# Reshaping an antibody interface against a DUF1772 protein

The target is a DUF1772-domain-containing protein from Lichtheimiaceae: MSTALANLRPIAITANGIFAGLGLTITFAAVPALRAAGYSPRAWQALYRRGAVIGISSILVSSAAHFTTYYLTLDKRALWCGIISFISAPYTMIFMKPTNDRLNQLADTSSKEDASQLVEKWAKLQSFRTLAGPLAFLLAVF

The starting binder is an antibody Fv with heavy and light chains: VH: QVQLVQSGAEVKKPGASVKVSCKAFGYTSTIYLDHWVRQAPGQGLEWVGWILSVDGLTNYAQKFQGRVTMTRDTSISTAYMELSRLRSDDTAVYYCARVEGPPGSMDIWGQGTMVTVSS VL: DIQMTQSPSSVSASVGDRVTIACRASESIFKPVNWYQQRPGKAPQLLIYAADKLQSGVPSRFSGSGSGTDFTLTINSLQPEDFATYYCQQYYDGLYTFGGGTKLEIK

Predicted complex (target, then binder):
Amino acid sequence: MSTALANLRPIAITANGIFAGLGLTITFAAVPALRAAGYSPRAWQALYRRGAVIGISSILVSSAAHFTTYYLTLDKRALWCGIISFISAPYTMIFMKPTNDRLNQLADTSSKEDASQLVEKWAKLQSFRTLAGPLAFLLAVF
Amino acid sequence: QVQLVQSGAEVKKPGASVKVSCKAFGYTSTIYLDHWVRQAPGQGLEWVGWILSVDGLTNYAQKFQGRVTMTRDTSISTAYMELSRLRSDDTAVYYCARVEGPPGSMDIWGQGTMVTVSS
Amino acid sequence: DIQMTQSPSSVSASVGDRVTIACRASESIFKPVNWYQQRPGKAPQLLIYAADKLQSGVPSRFSGSGSGTDFTLTINSLQPEDFATYYCQQYYDGLYTFGGGTKLEIK
Repeated sequence: MSTALANLRPIAITANGIFAGLGLTITFAAVPALRAAGYSPRAWQALYRRGAVIGISSILVSSAAHFTTYYLTLDKRALWCGIISFISAPYTMIFMKPTNDRLNQLADTSSKEDASQLVEKWAKLQSFRTLAGPLAFLLAVF
Repeated sequence: QVQLVQSGAEVKKPGASVKVSCKAFGYTSTIYLDHWVRQAPGQGLEWVGWILSVDGLTNYAQKFQGRVTMTRDTSISTAYMELSRLRSDDTAVYYCARVEGPPGSMDIWGQGTMVTVSS
Repeated sequence: DIQMTQSPSSVSASVGDRVTIACRASESIFKPVNWYQQRPGKAPQLLIYAADKLQSGVPSRFSGSGSGTDFTLTINSLQPEDFATYYCQQYYDGLYTFGGGTKLEIK
């Protein structure tokens, strides 16, 4: 049997922990660093690109593993773990994409436009993902 | 067709433990959910719990929390249920059941194992 | 935990009769209810899953219905082999709770 299938719950919780840690790091370390660096759109874009790889991967792994557990057992706790693990993806597409697109545009064109309001709006929107990550992680553990 | 064969009848004294096994034959999947269900003489069915083959995750009925332990050995397609601190009202036939069809449906049952608890 | 209250506890009926057995959940659940038949001295056998879907190999005289809190098993035109005990079982919350059972006896 595949090692991944034999370790479904440990893989799910590990991915939950990675996403929770990413979100906390963004809100409490990366955003302050962006402020200190003068709200550089290029600095934001570097964070966005690296963070998206980690965030998308951890969301997909954790939600797929939790939904698989729900399918196999019909335990609603696994269903809720899967939903909360996944929810940041549609949240990002609906609520953060316009701000993400604008910040990427400023970075791509080397714009001198003041990005401070866009970065601060992004940071407020990020707080949802920063809360959703630890919630899913704690629900999966406990 | 899949067949579940359980271990033989047990007679135990109050306070002891019992471990019942359930071995699957004709089954090739490594992903399965095993249930344990008991039936006291002349009484209805009572769900004890389940164990997921993949990672050994368990869920027990509240009545059995702290007294039941379910394990499995996927290399020999065998599930186990251990019930500790036995009481006379634990006297029952203990069935294992496995999902072959839709999730949540117990469509393959073992023959049952009689556990008698008497002083 | 969700409790399943099954009624009646026993029914006497004749071959050819129509029998309806009821099961009530203690809280609203959609359709995750199974029905089982148990003949004396035998393990239970699945008849109906998801409240109203017939398991493969089960005669069409068996049918299930319901959603929410009230579920029924109906047997049309009883046959001699249908005299057994019947159980409902919910699987909405991953806890797989059985009803108390209904014994169907020959009148």

The site joins the target's N-terminal helix, around Leu5 to Arg9, with a stretch from Thr69 to Arg77 that is helical except for a loop at Leu74 and Asp75. The heavy chain reaches both parts, while light CDR-L3 meets target Thr73, Leu74 and Lys76. Numbering runs sequentially along each chain and follows no antibody scheme.

All structures and binding outcomes here are computed predictions, not measurements. Each trial mutates the baseline, the best design so far, and is compared with it.

## Trial 1: Heavy Val54

With phenylalanine in place of heavy Val54, predicted binding is much weaker. This CDR-H2 valine rests against target Leu5 and Leu8, whereas the variant cannot be placed reliably on the target. A rigid aromatic ring may be too bulky so near the helix.

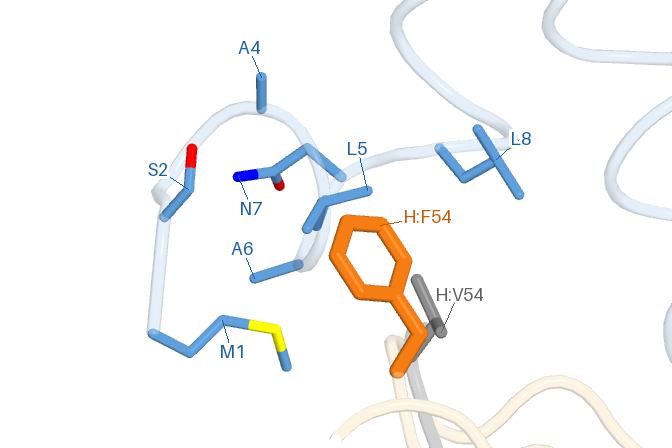
Phenylalanine (orange) in place of heavy Val54 (gray), overlaid on the baseline pose beside target residues (blue) including Leu5 and Leu8. These views use one predicted model apiece and draw its polar contacts as dashes; only those that persist from model to model count as bonds in the text.

## Trial 2: Heavy Leu33

Isoleucine in place of heavy Leu33 makes predicted affinity fall sharply. The leucine, in CDR-H1, lies against target Thr73, and no dependable complex emerges after the mutation. The side chains are isomers, so the likely issue is shape: isoleucine branches closer to the backbone.

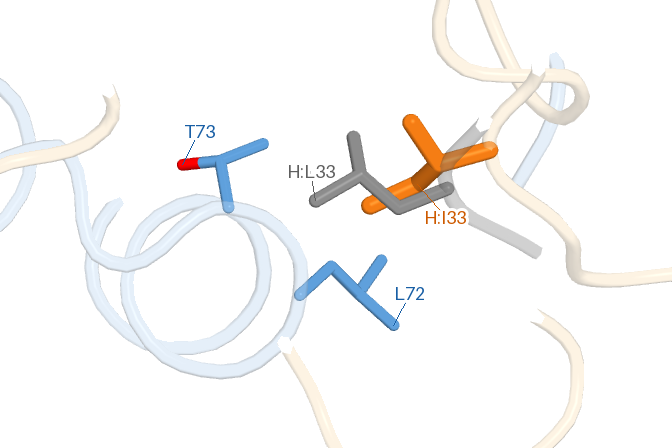
Isoleucine in place of heavy Leu33, with target Leu72 and Thr73.

## Trial 3: Heavy Leu57

With tyrosine in place of heavy Leu57, predicted affinity rises, and this variant becomes the baseline. The CDR-H2 leucine only grazes target Arg9 and Thr69. Tyrosine settles against both, reaches target Asp75, and hydrogen bonds to Asp75 and Arg77. A ring tipped with a hydroxyl seems well matched to this polar, charged patch.

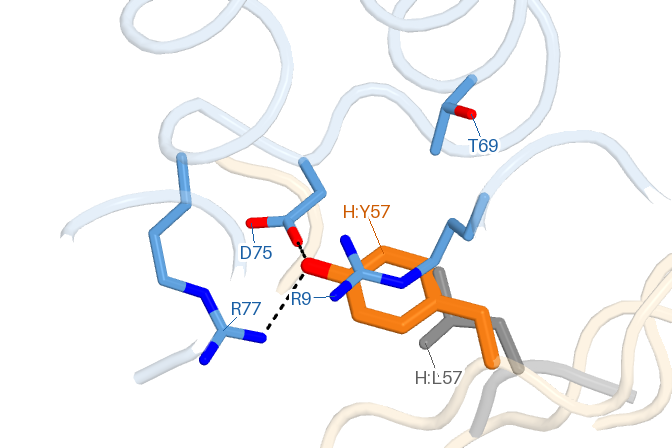
Tyrosine in place of heavy Leu57, with target Arg9, Thr69, Asp75 and Arg77.

## Trial 4: Heavy Ile31, light Tyr91 and light Gly94

This trial combines leucine in place of heavy Ile31, aspartate in place of light Tyr91 and arginine in place of light Gly94. Predicted binding is far weaker. In the baseline, the isoleucine contacts target Leu72, the tyrosine covers target Leu74, and the glycine shares a backbone hydrogen bond with Leu74. The variant has no reliable binding mode. New charges beside a hydrophobic leucine could be responsible, but the mutations' effects cannot be separated.

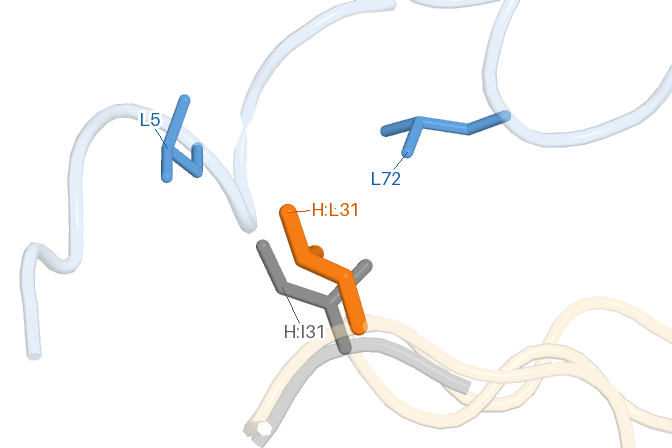
Leucine in place of heavy Ile31, with target Leu5 and Leu72.

## Trial 5: Heavy Val54

Leucine in place of heavy Val54 gives weaker predicted binding. Valine contacts target Leu5 in this baseline, and leucine extends to Ala6 and Leu8 as well. The contacts do not explain the loss, a reminder that touching more of the target need not help.

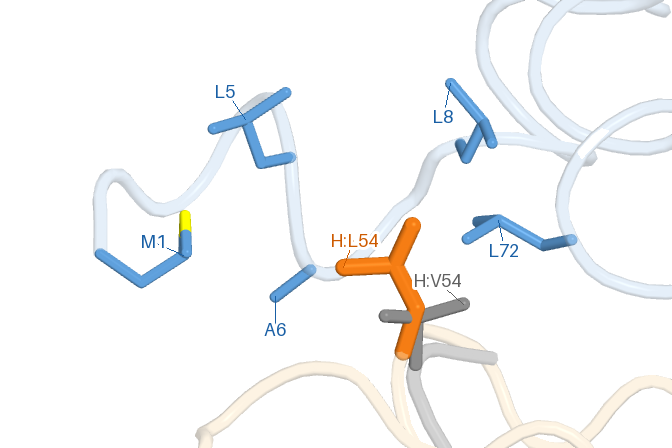
Leucine in place of heavy Val54, near target Leu5, Ala6 and Leu8.

## Trial 6: Heavy Asp55, heavy Tyr57 and light Val33

With isoleucine in place of heavy Asp55, leucine in place of heavy Tyr57 and phenylalanine in place of light Val33, predicted affinity falls steeply. The aspartate hydrogen bonds to the backbone of target Arg9, and the tyrosine to target Asp75 and Arg77, while the valine has no lasting target contact. The variant's placement is uncertain. Neither new heavy side chain can form hydrogen bonds, a plausible cause, although the light mutation may contribute.

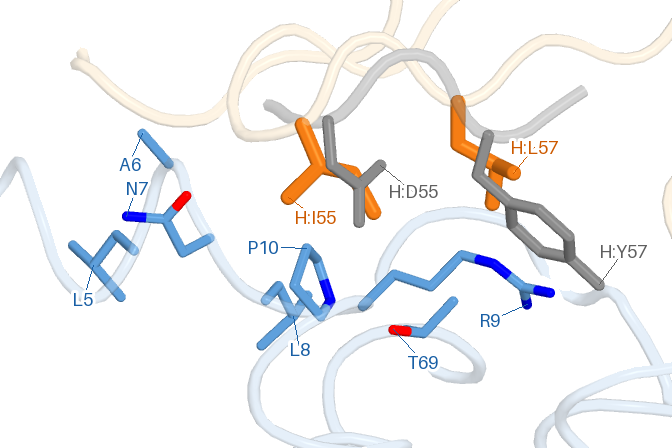
Isoleucine in place of heavy Asp55 and leucine in place of heavy Tyr57, near target Arg9 and Thr69.

## Trial 7: Light Tyr96

Glutamine in place of light Tyr96 leaves predicted affinity about the same, so the baseline keeps tyrosine. Its hydrogen bond to the backbone of target Thr73 disappears, and glutamine finds no steady partner. Elsewhere, light Asp93 gains contact with target Lys76, while heavy Asp55 stops leaning on target Arg9. The tyrosine's bond appears dispensable, or its loss is offset.

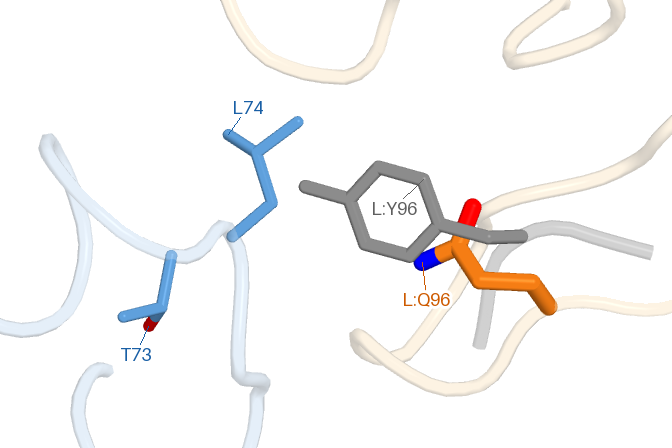
Glutamine in place of light Tyr96, with target Thr73 and Leu74.

## Trial 8: Heavy Asp55

With leucine in place of heavy Asp55, predicted binding is much weaker. Aspartate sits against target Arg9 and bonds to its backbone, whereas the leucine variant yields no convincing complex. Leucine has a similar branched outline but no oxygen to accept a hydrogen bond, suggesting that polarity matters here.

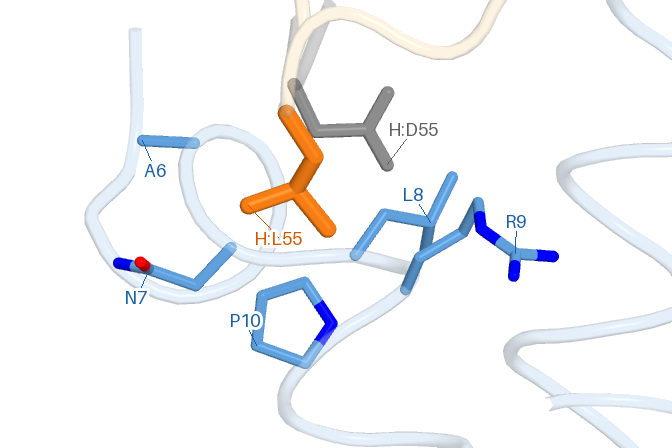
Leucine in place of heavy Asp55, overlaid on the baseline pose beside target Ala6 through Pro10.

## Trial 9: Light Tyr91

Valine in place of light Tyr91 brings a large fall in predicted affinity. Both side chains touch target Leu74, and light Asp93 even gains contact with target Lys76, so the contacts alone do not account for the result. Perhaps a broad ring shields the leucine from water better than a small valine does.

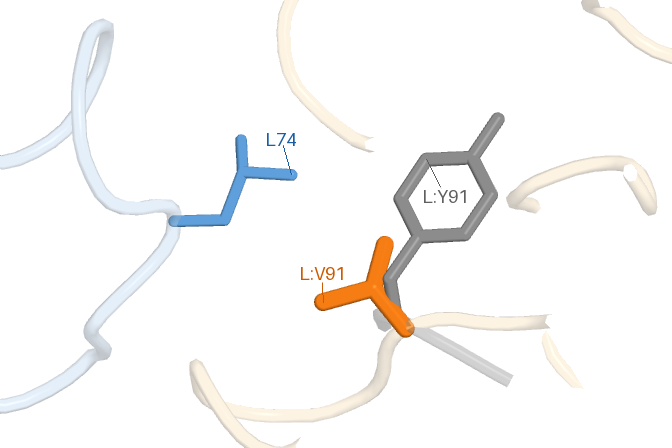
Valine in place of light Tyr91, with target Leu74.

## Trial 10: Heavy Thr30

With isoleucine in place of heavy Thr30, predicted binding is essentially unchanged, and the mutation is not kept. Threonine brushes target Met1, and isoleucine just reaches target Leu5, which neighboring heavy Ile31 now also contacts. This CDR-H1 position seems too peripheral for the added hydrophobicity to matter.

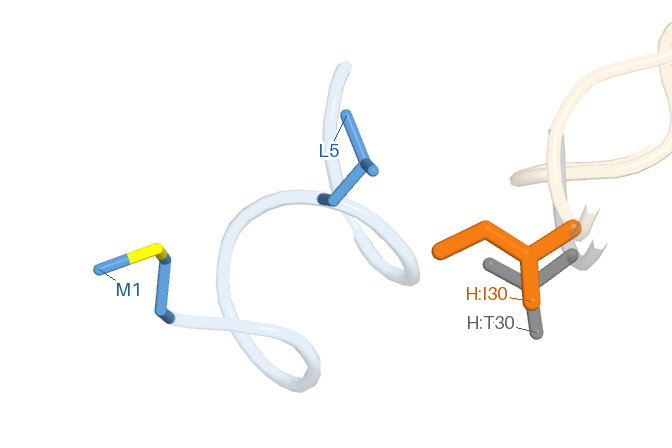
Isoleucine in place of heavy Thr30, with target Met1 and Leu5.

## Trial 11: Heavy Tyr57

Isoleucine in place of heavy Tyr57 makes predicted binding far weaker. Tyrosine spans target Arg9, Thr69, Asp75 and Arg77, and the variant has no trustworthy docked arrangement. Like the original leucine, isoleucine lacks the reach and the hydroxyl that this patch appears to reward.

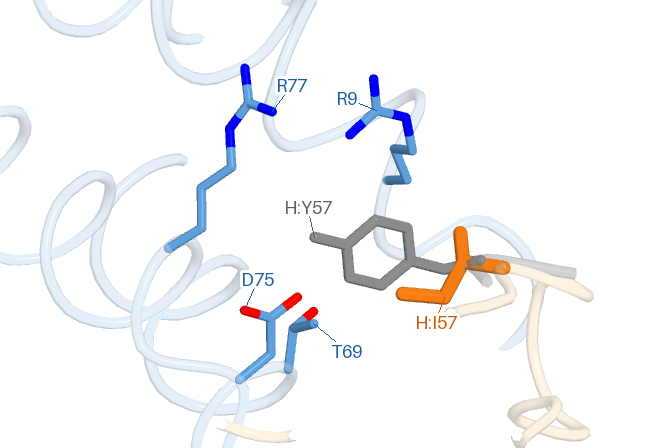
Isoleucine in place of heavy Tyr57, with target Arg9, Thr69, Asp75 and Arg77.

## Trial 12: Heavy Val54, Tyr57 and Asn59

The heavy chain receives leucine in place of Val54, tryptophan in place of Tyr57 and tryptophan in place of Asn59. Predicted affinity falls sharply. In the baseline, valine meets target Leu5, tyrosine bonds to target Asp75 and Arg77, and asparagine skims that same pair. The variant cannot be positioned with confidence. The tryptophans may crowd the polar patch, but no single mutation can be blamed.

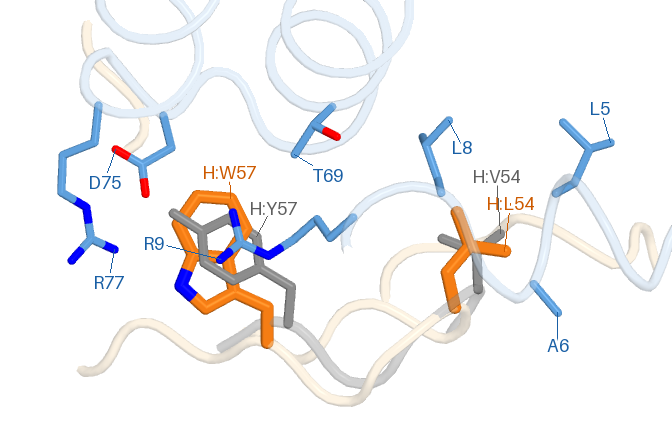
Tryptophan in place of heavy Tyr57 and leucine in place of heavy Val54, near target Leu5, Arg9, Asp75 and Arg77.

## Trial 13: Heavy Leu52

With valine in place of heavy Leu52, predicted binding is weaker. This CDR-H2 leucine fits against target Leu72 and Thr73, which the shorter valine scarcely reaches. Heavy Trp50 also loses its packing with target Asp75, as does heavy Asp55 with target Arg9. Leucine's length may help seat the surrounding loop.

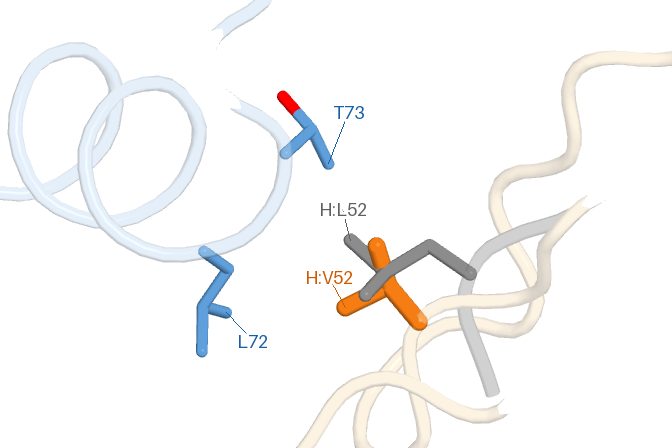
Valine in place of heavy Leu52, with target Leu72 and Thr73.

## Trial 14: Heavy Leu52

Threonine in place of heavy Leu52 causes a steep fall in predicted affinity. Where leucine meets target Leu72 and Thr73, the variant offers no reliable geometry to inspect. Threonine is as short as valine and also polar, probably an added penalty beside a target leucine.

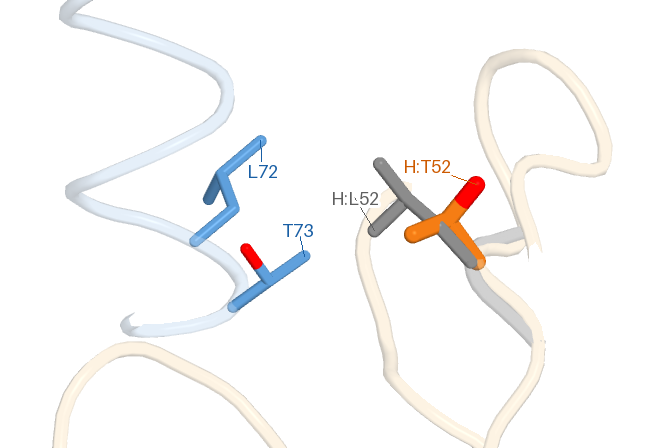
Threonine in place of heavy Leu52, overlaid on the baseline pose beside target Leu72 and Thr73.

## Trial 15: Heavy Val54

Phenylalanine in place of heavy Val54 returns, now alongside heavy Tyr57, and predicted binding is again much weaker. Valine's contact with target Leu5 gives way to a poorly defined complex. The ring seems ill suited here with either residue at heavy position 57.

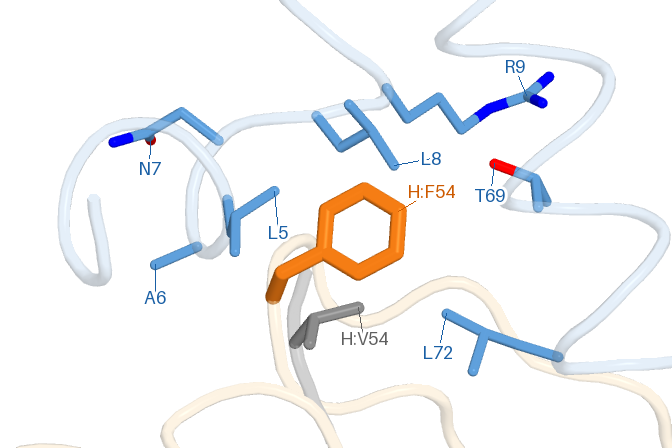
Phenylalanine in place of heavy Val54, near target Leu5, Leu8 and Leu72.

## Trial 16: Heavy Gly104

With tyrosine in place of heavy Gly104, predicted binding is stronger, and the mutation joins the baseline. The CDR-H3 glycine makes no consistent target contact. Tyrosine hydrogen bonds to the backbone of target Tyr71 and lies against target Leu74, which heavy Pro103 gives up. Combining hydrophobic cover with a polar anchor apparently outweighs that loss.

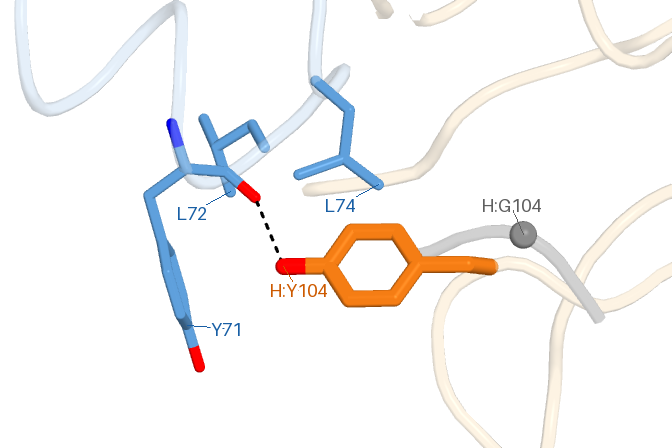
Tyrosine in place of heavy Gly104, with target Tyr71, Leu72 and Leu74.

## Trial 17: Heavy Val54, heavy Val99 and light Pro32

This trial combines leucine in place of heavy Val54, threonine in place of heavy Val99 and leucine in place of light Pro32. Predicted affinity rises, and all three mutations are kept. Heavy Val54 contacts target Leu5 and Leu8 in this baseline, and leucine adds Met1 and Ala6. The other positions, in CDR-H3 and CDR-L1, have no steady target contact before or after, though they might influence loop shape. Heavy Leu54 alone is unfavorable on the earlier baseline of trial 5, so credit belongs only to the combination.

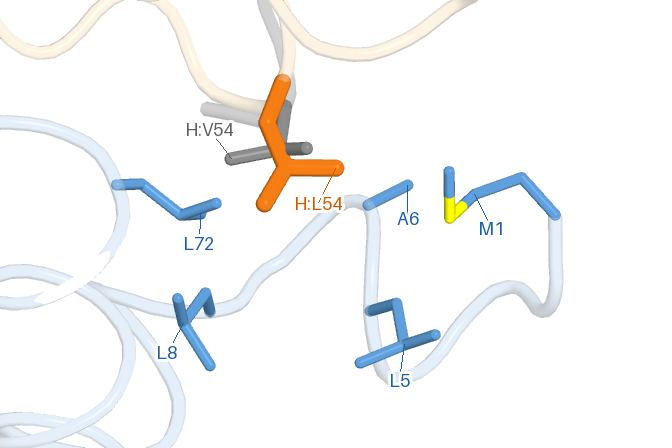
Leucine in place of heavy Val54, near target Met1, Leu5, Ala6 and Leu8.

## The resulting design

The trial 17 variant ranks best overall: VH: QVQLVQSGAEVKKPGASVKVSCKAFGYTSTIYLDHWVRQAPGQGLEWVGWILSLDGYTNYAQKFQGRVTMTRDTSISTAYMELSRLRSDDTAVYYCARTEGPPYSMDIWGQGTMVTVSS VL: DIQMTQSPSSVSASVGDRVTIACRASESIFKLVNWYQQRPGKAPQLLIYAADKLQSGVPSRFSGSGSGTDFTLTINSLQPEDFATYYCQQYYDGLYTFGGGTKLEIK

It carries heavy Leu54, Tyr57, Thr99 and Tyr104, plus light Leu32. Its interface is modelled with confidence, and predicted binding is much stronger than at the start.

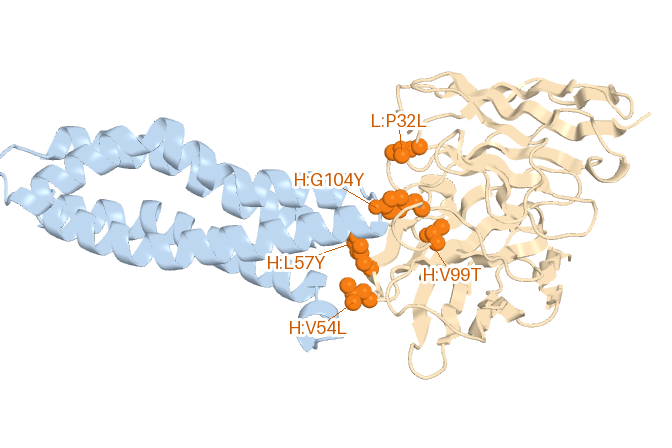
The final complex, with the target pale blue, the binder pale orange and side chains that differ from the start as orange spheres.

## What this target wants from a binder

The predictions favor hydrophobic side chains of the right shape over target Leu72 and Thr73: leucine at heavy 33 and 52, alongside heavy Ile31 and Trp50. Around target Leu74 they favor tyrosine at light 91 and heavy 104, while light Gly94 bonds to the target backbone. The polar patch prefers hydrogen-bonding partners, with aspartate at heavy 55 for the Arg9 backbone and tyrosine at heavy 57 for Asp75. Against target Leu5 and Leu8, heavy 54 does best with an aliphatic residue, either valine or, in the final combination, leucine.

The predictions argue against phenylalanine at heavy 54, isoleucine at heavy 33, shorter side chains at heavy 52 or light 91, and aliphatic residues at heavy 55 or 57. Heavy 30 and light 96 each tolerate the one replacement tried.